Student: What is the target, and where does the binder sit on it?

Tutor: It is a TfoX/Sxy family protein from Actinomycetes, possibly a single domain. The site spans methionine-rich strands, neighbouring loops and an arginine on a helix. All structures and outcomes here come from computational prediction, not measurement.

Student: The target sequence is MELLDRVRTLLPDAEEKRMFGGVSFMVEGAMAVAVGPDGLMVRVDRAERESLLDRPGVAEQRMGERVMGGWVRVDAGALAEDAVLREWVGRVVA

The starting binder, a nanobody numbered sequentially along its chain, is EVQLVESGGGLVQAGGSLRLSCVASGIPISEHLAAWYRQPPGNERDWVATIIFDRTAYADSVKGRFTVSRDNAKNTLYLQMNSLEPEDTATYYCWDSDPRIWGQGTLVTVSS

Computed backbone of the complex, before any changes:
């Protein structure tokens, strides 16, 4: 199952909006996660960002050379297990 | 302390234009994904436009009529709204992804 379909299963009520070459999922009316070619872009609190970046498969979300504050990118390979994907998606609904 | 303060709303006739401002303090809005949302009376908040760096994206219902921009020197996000329709009547909110905060909103009323 493609990552996009897996996220749809976890967020069945979220509106999808296409932006910047990916699919953004809206939670409580605001952009929360996005599925793109490199994996999952996840909205995170600033206080957690540095520790999350230490996890394998997690990197700064970039647009070109510029870093997007408030987001991290999780590589698709790091999301192979459903429990891991559920954890990441769960962060934006909690 | 981080704050977003919207202004520029008001009553305008259909076909008219209005420019909304969102002044940010406590964060450098230029480095963040920022957005405009709107909440029509009795309805849920809906996405209008997003800006990150020099890239923008718009909801289909406003493409070609609305333009989002920012002035980094003033730490201010703008929404230029042209060709306004009664269906654009809503409270408009700016939003920043880091920290996840909303402004208090500014009411736009479009009369026929």
């Amino acid at each position: 199952m493609e990552l996009l379909d897996r996220v749809r299963t976890l967020l069945p009520d979220a509106e999808e909006k296409r932006m910047f070459g990916g699919v953004s999922f809206m939670v409580e009316g605001a952009m929360a996660v996005a599925v793109g070619p490199d994996g999952l872009m996840v909205r995170v609190d600033r206080a957690e960002r540095e520790s999350l970046l230490d996890r394998p498969g997690v990197a700064e979300q970039r647009m070109g050379e510029r870093v997007m504050g408030g987001w991290v990118r999780v590589d698709a390979g790091a999301l192979a297990e459903d429990a891991v994907l559920r954890e990441w998606v769960g962060r934006v609904v909690a | 302390e981080v704050q977003l303060v919207e202004s520029g709303g008001g009553l305008v006739q259909a076909g008219g234009s209005l420019r909304l401002s969102c002044v940010a303090s406590g964060i450098p809005i230029s480095e963040h994904l920022a957005a405009w949302y709107r909440q029509p009376p009795g309805n849920e908040r809906d996405w209008v436009a997003t800006i990150i760096f020099d890239r923008t994206a718009y909801a289909d219902s406003v493409k070609g009529r609305f333009t989002v921009s920012r002035d980094n020197a003033k730490n201010t996000l703008y929404l230029q709204m042209n060709s306004l329709e009664p269906e654009d009547t809503a409270t408009y909110y700016c939003w920043d992804s880091d920290p996840r905060i909303w402004g208090q909103g500014t009411l736009v009323t479009v009369s026929s």

Taking it as the current lead, which binds more tightly: the lead, or a candidate with Phe53→Trp and Arg55→Met?

Tutor: The lead is predicted to, by far. In the binder's CDR2, Phe53 rests against target Met63, Arg66, Val67 and Met68, and Arg55 against target Phe20 and Met63. The candidate has no reliable placement, so neither substitution can be singled out.

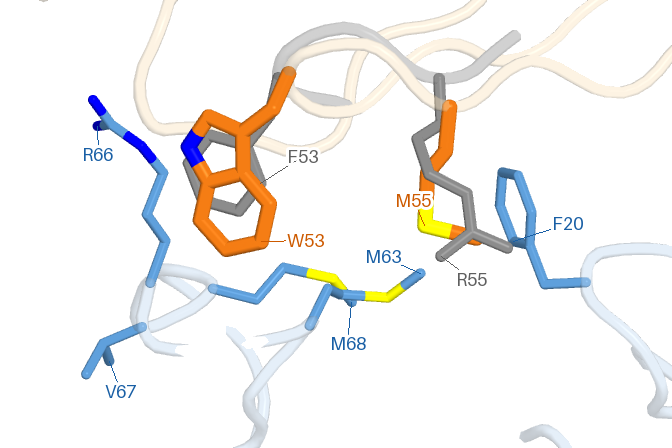
Phe53→Trp and Arg55→Met near target Phe20, Met63 and Met68, with old side chains gray, new ones orange and target residues blue. Each close-up shows one of several predicted models, with close polar atoms joined by dashes; the discussion ignores those that don't recur across predictions.

Student: Do Ser97→Glu and Pro99→Asp enhance binding?

Tutor: Yes, predicted binding improves, making this the current lead. In CDR3, Ser97 hydrogen-bonds to target Trp71. Glu97 gives up that bond but lies against both Trp71 and target Met31, perhaps through its longer side chain. Pro99 only grazed target Arg46, and Asp99 has no consistent partner. Elsewhere, binder Glu31 trades a backbone bond to target Gly69 for a salt bridge with target Arg66. Added acidity may suit this arginine-rich surface.

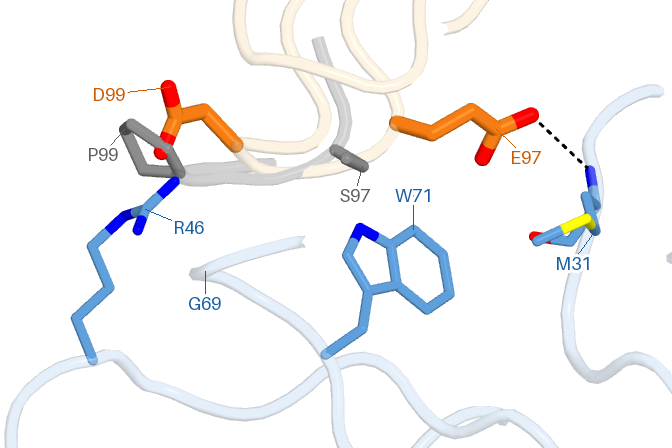
Ser97→Glu and Pro99→Asp near target Met31, Arg46 and Trp71.

Student: Do Leu33→Met and Ile52→Met damage binding?

Tutor: They do, severely, in the prediction. Leu33 in CDR1 touches target Met31, Met68 and Trp71, while Ile52 in CDR2 touches target Phe20, Met63 and Met68. Both replacements remain hydrophobic, yet no dependable complex emerges, so that property alone seems insufficient.

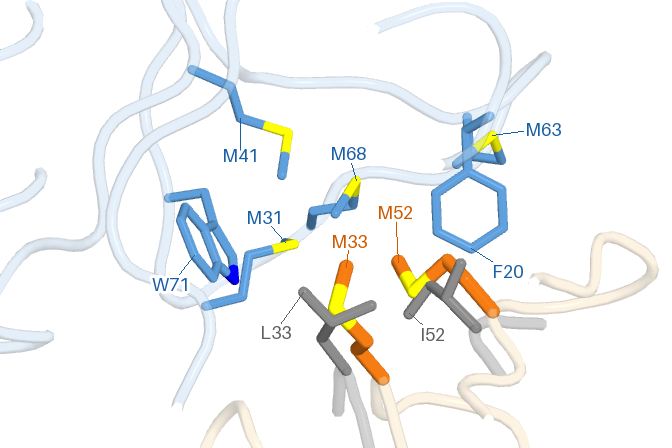
Leu33→Met and Ile52→Met near target Phe20, Met31, Met68 and Trp71.

Student: Would switching to Phe53→Leu and Arg55→Lys improve our hit?

Tutor: No, it is a major predicted setback, with no trustworthy binding arrangement. Leucine removes the ring lying along the target's Met63 to Met68 loop, and lysine keeps the charge but loses arginine's flat end group. Either change of shape could matter.

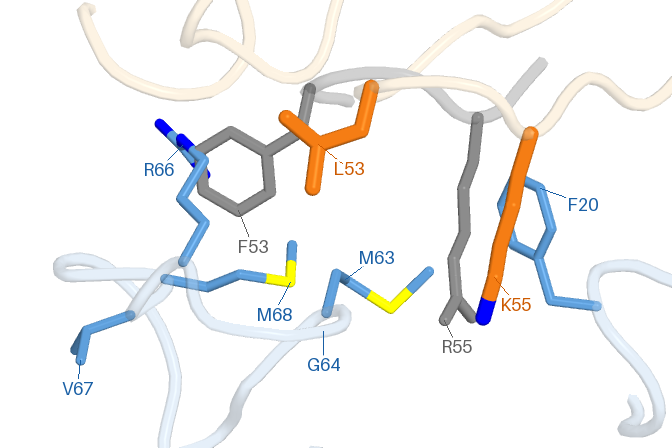
Phe53→Leu and Arg55→Lys near target Phe20, Met63 and Arg66.

Student: With His32→Met and Ile52→Met, should we expect improvement?

Tutor: Yes, improvement is expected, and this becomes the current lead. His32 in CDR1 hydrogen-bonded to target Arg46, whereas Met32 just brushes target Met63 and Arg66. Met52 keeps target Phe20 and Met63 but loses Met68. Binder Ile27 now meets target Arg66, and binder Glu97 and Asp98 gain backbone hydrogen bonds with target Trp71 and Arg46 respectively, although binder Leu33 and Phe53 shed some contacts. The gain may come from this resettling. Met52 is evidently acceptable here, which casts suspicion on Leu33→Met earlier.

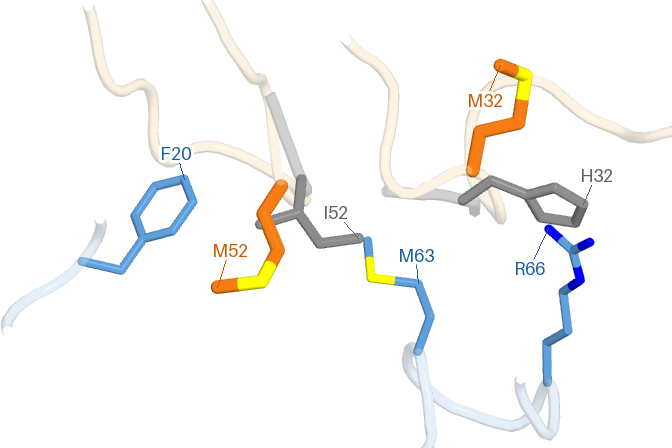
His32→Met and Ile52→Met near target Phe20, Met63 and Arg66, with the old binder overlaid on the new pose.

Student: Do Leu33→Lys and Asp98→Trp make a weaker or stronger partner?

Tutor: Far weaker, the prediction suggests, with no credible docking. Asp98 in CDR3 forms salt bridges with target Arg46 and Arg66 and hydrogen-bonds to the backbone of target Gly69 and Gly70. Tryptophan cannot replace that acidic group. Lysine also brings a charge where Leu33 meets the nonpolar target Met68.

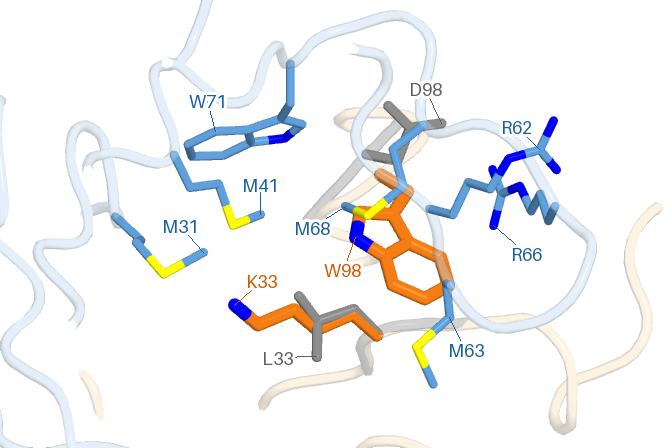
Leu33→Lys and Asp98→Trp near target Arg66, Met68 and Trp71, overlaid on the earlier pose.

Student: Which binds more tightly, the current lead or an Arg55→Phe candidate?

Tutor: The lead, by a wide predicted margin. Arg55 lies against target Phe20, so another aromatic ring might seem attractive, but this substitution alone leaves the binder without a convincing position. The site may not accommodate a rigid ring there, though the contacts don't establish why.

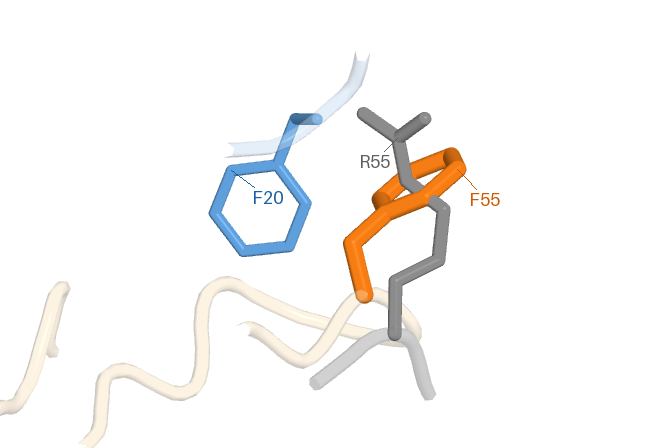
Arg55→Phe beside target Phe20, overlaid on the earlier pose.

Student: Is binding enhanced by Glu97→Val and Asp98→Glu?

Tutor: No, predicted binding drops sharply, and the placement becomes uncertain. Valine is shorter and more branched than Glu97, which reaches target Met31. Glutamate at binder position 98 keeps the charge but adds a carbon, possibly misaligning the bonds to the target's arginines and glycines.

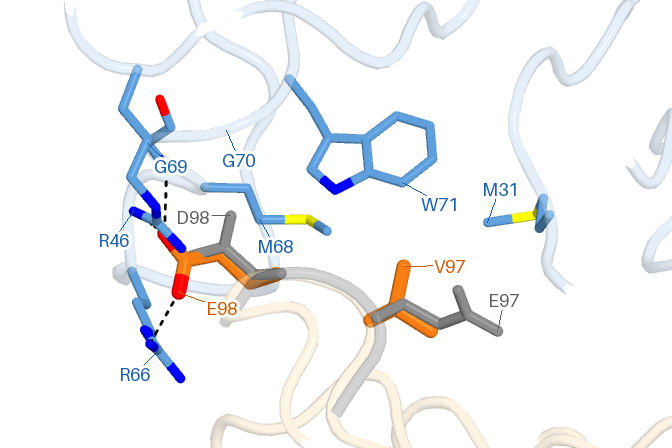
Glu97→Val and Asp98→Glu near target Met31, Arg46, Arg66 and Gly70.

Student: Would Ile27→Arg and Leu33→Val harm binding?

Tutor: Yes, predicted binding suffers badly, with no settled complex. Ile27 in CDR1 leans on target Arg66, so arginine could bring like charges together. Valine may be too short to replace Leu33 against target Met68. Either could be responsible.

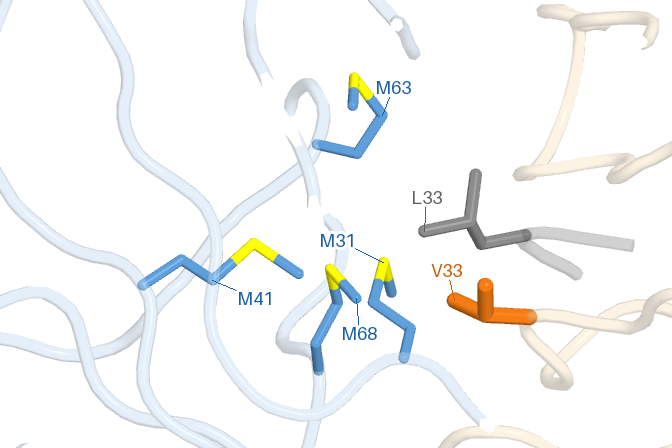
Leu33→Val near target Met31, Met41, Met63 and Met68.

Student: Would adopting Glu97→Ile and Asp99→Val move us forward?

Tutor: No, it is a large predicted step back, although the binder still docks. Ile97 keeps target Met31 and the backbone bond to target Trp71, and adds nonpolar contact with Trp71 and target Met68, while binder Leu33 loses Met68. In the current lead, Asp99 forms salt bridges with target Arg46 and Arg66, but Val99 merely skims Arg66. The new packing apparently cannot offset removing both acids from a basic neighbourhood.

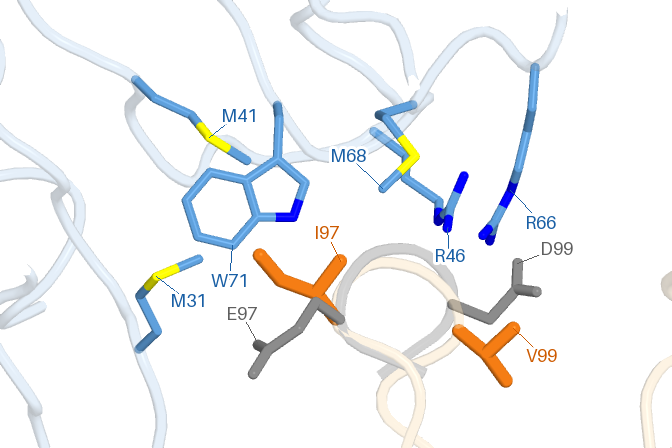
Glu97→Ile and Asp99→Val near target Met31, Arg46, Arg66 and Trp71.

Student: Should we expect a better binder from Arg100→Ser?

Tutor: Yes, a gain is predicted, and this is now the current lead. Arg100 in CDR3 pressed against target Arg43, putting positive charges together. Ser100 makes no lasting target contact. Binder Glu97 gains a salt bridge with Arg43, and both it and binder Asp99 gain backbone hydrogen bonds there, though Asp99 loses its bridge to target Arg46. This single substitution probably helps by relieving repulsion and opening access to Arg43.

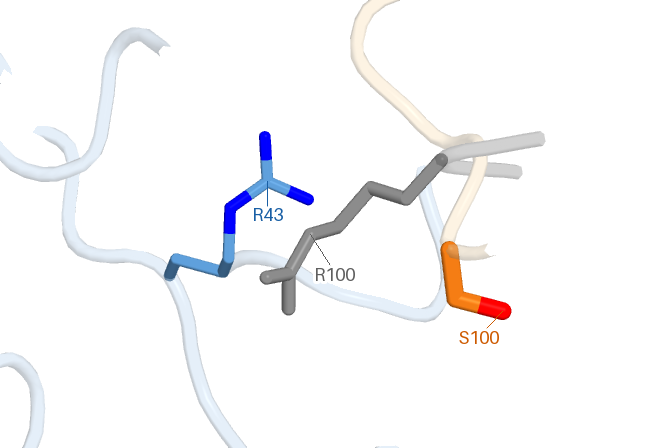
Arg100→Ser beside target Arg43.

Student: Is a candidate with Thr56→Ile and Asp99→Gly stronger or weaker?

Tutor: Stronger, by prediction, so it takes over as the current lead. In CDR2, both Thr56 and Ile56 only graze target Phe20. Gly99 loses Asp99's backbone bond to target Arg43 and makes only marginal contact with Arg43 and target Arg46. Binder Glu31 also slips off target Arg66. These contacts don't explain the gain, but an acid at binder position 99 is evidently dispensable in this setting.

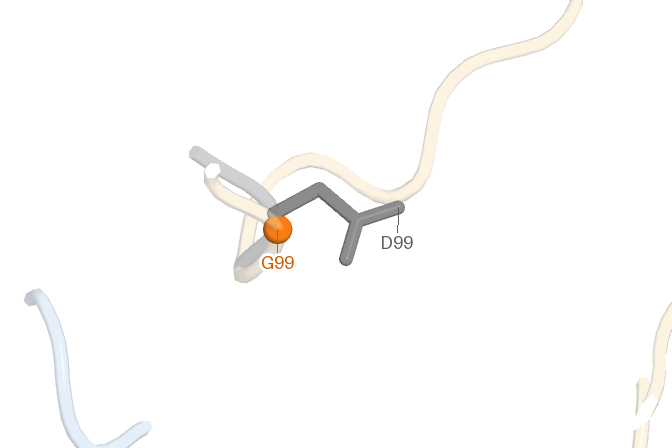
Asp99→Gly, with no target residue close enough to be drawn.

Student: Between the current lead and a candidate with Glu31→Tyr and Met52→Phe, which holds tighter?

Tutor: The prediction heavily favors the lead and cannot place the candidate reliably. Binder Glu31 has only glancing contact with target Met63 and Arg66, while Met52 fits against target Phe20 and Met63. A stiff ring might fit worse than methionine, or the lost acid might matter.

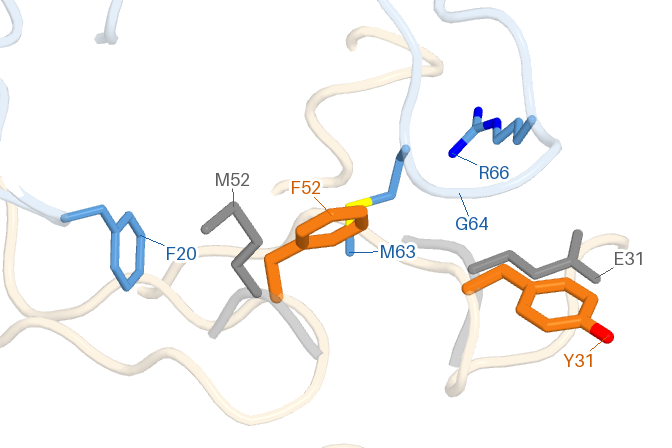
Glu31→Tyr and Met52→Phe near target Phe20, Met63 and Arg66, overlaid on the earlier pose.

Student: Does Arg55→Gln strengthen binding?

Tutor: No, predicted binding is about the same, so the lead keeps Arg55. Gln55 also rests on target Phe20, although binder Glu97 loses its backbone bond to target Arg43. Positive charge therefore seems unnecessary here. Arginine and glutamine share a flexible chain with a flat polar end, which the phenylalanine, methionine and lysine tried earlier lack, though the last two came with another substitution.

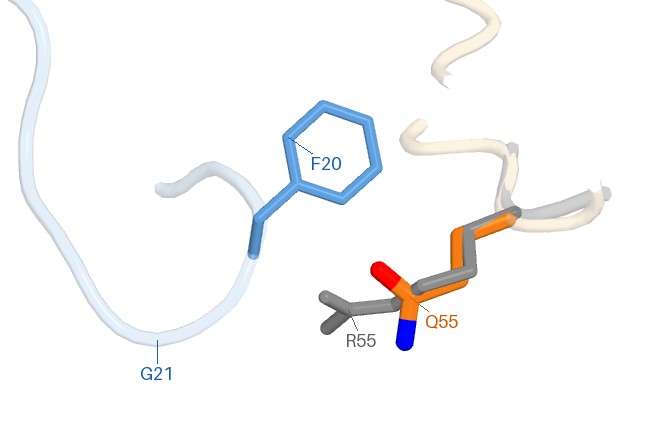
Arg55→Gln near target Phe20 and Gly21.

Student: Are Asp98→Tyr and Gly99→Leu damaging?

Tutor: Yes, predicted binding collapses, leaving no believable arrangement. Tyrosine removes Asp98's salt bridges with target Arg46 and Arg66, and leucine adds bulk where Gly99 hardly reaches the target. Losing the aspartate is a plausible cause, but it isn't isolated.

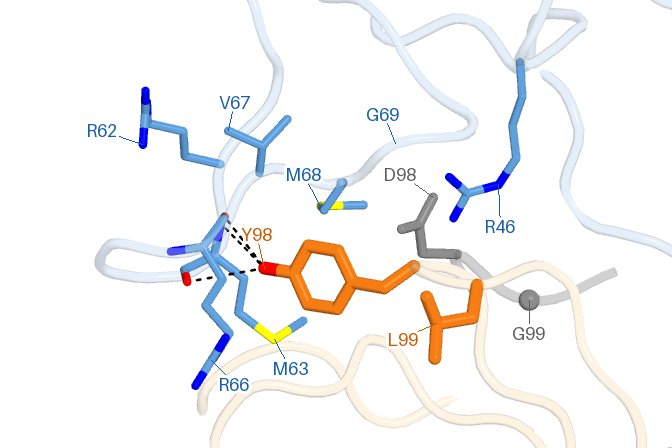
Asp98→Tyr and Gly99→Leu near target Arg46, Arg66 and Gly69.

Student: Would trading the current lead for Ile27→Gly and Met52→Ile be an improvement?

Tutor: No, a steep decline is predicted, with no well-defined complex. Glycine removes the side chain lying on target Arg66. Isoleucine at binder position 52 met target Phe20 and Met63 in earlier leads, so losing Ile27 is a reasonable suspect, though the resettled interface may now prefer Met52.

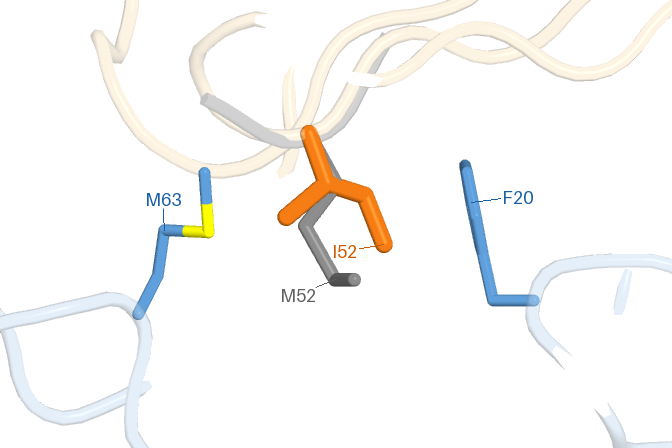
Met52→Ile near target Phe20 and Met63, overlaid on the earlier pose.

Student: If we introduce Ala57→Arg and Glu97→Ser, should binding improve?

Tutor: No, expect a large decline, as the predicted docking becomes unreliable. Ala57 in CDR2 sits against target Met19 and Phe20, where a long, charged side chain may not fit. Serine restores the starting residue at binder position 97, shortening the side chain that reaches target Met31 and removing an acid near target Arg43.

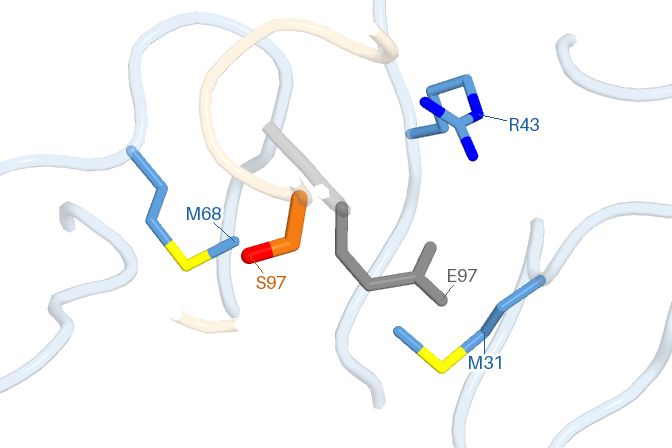
Glu97→Ser near target Met31, Arg43 and Met68, overlaid on the earlier pose.

Student: Do Met52→Trp and Asp96→Trp give a stronger or weaker partner?

Tutor: Much weaker, according to the prediction, with no secure placement. Tryptophan may crowd target Phe20 and Met63 where Met52 fits, and replacing Asp96 in CDR3 removes a salt bridge with target Arg66.

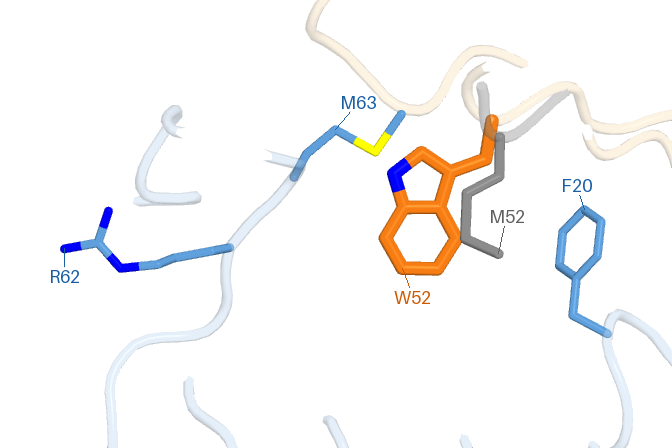
Met52→Trp near target Phe20, Arg62 and Met63, overlaid on the earlier pose.

Student: Which design comes out best overall?

Tutor: The current lead, carrying His32→Met, Ile52→Met, Thr56→Ile, Ser97→Glu, Pro99→Gly and Arg100→Ser. It is predicted to bind far better than the starting nanobody, with a confidently modelled interface.

Its sequence is EVQLVESGGGLVQAGGSLRLSCVASGIPISEMLAAWYRQPPGNERDWVATIMFDRIAYADSVKGRFTVSRDNAKNTLYLQMNSLEPEDTATYYCWDEDGSIWGQGTLVTVSS

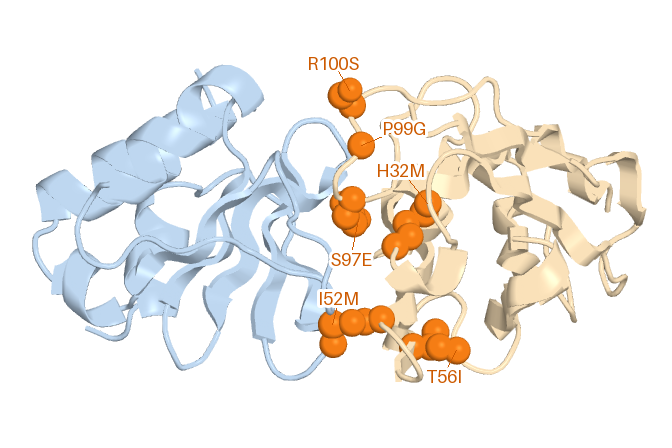
The final complex, with the target pale blue, the binder pale orange and side chains that differ from the start as orange spheres.

Student: So what does this target want from a binder?

Tutor: The predictions favor an acidic CDR3 facing the target's arginines. Binder Asp96 pairs with target Arg66, Asp98 links target Arg46, Arg66 and the Gly69 and Gly70 backbone, and Glu97 lies on target Met31 near Arg43. Small, neutral residues suit binder positions 99 and 100.

They also favor moderately sized hydrophobic side chains nearby: binder Leu33 and Met52 around target Phe20, Met63 and Met68, Phe53 against Met63, Ile27 against target Arg66, and little Ala57 against target Met19 and Phe20. Binder position 55 accepts arginine or glutamine. Framework Tyr37 and Trp47 contact the target's strands, but were never varied.

The clearest things to avoid are arginine at binder position 100 and phenylalanine at 55, each tested alone. The predictions also discourage replacing binder Leu33, Phe53 or Asp98, even conservatively, or putting an aromatic ring at 52, though that evidence comes from paired substitutions.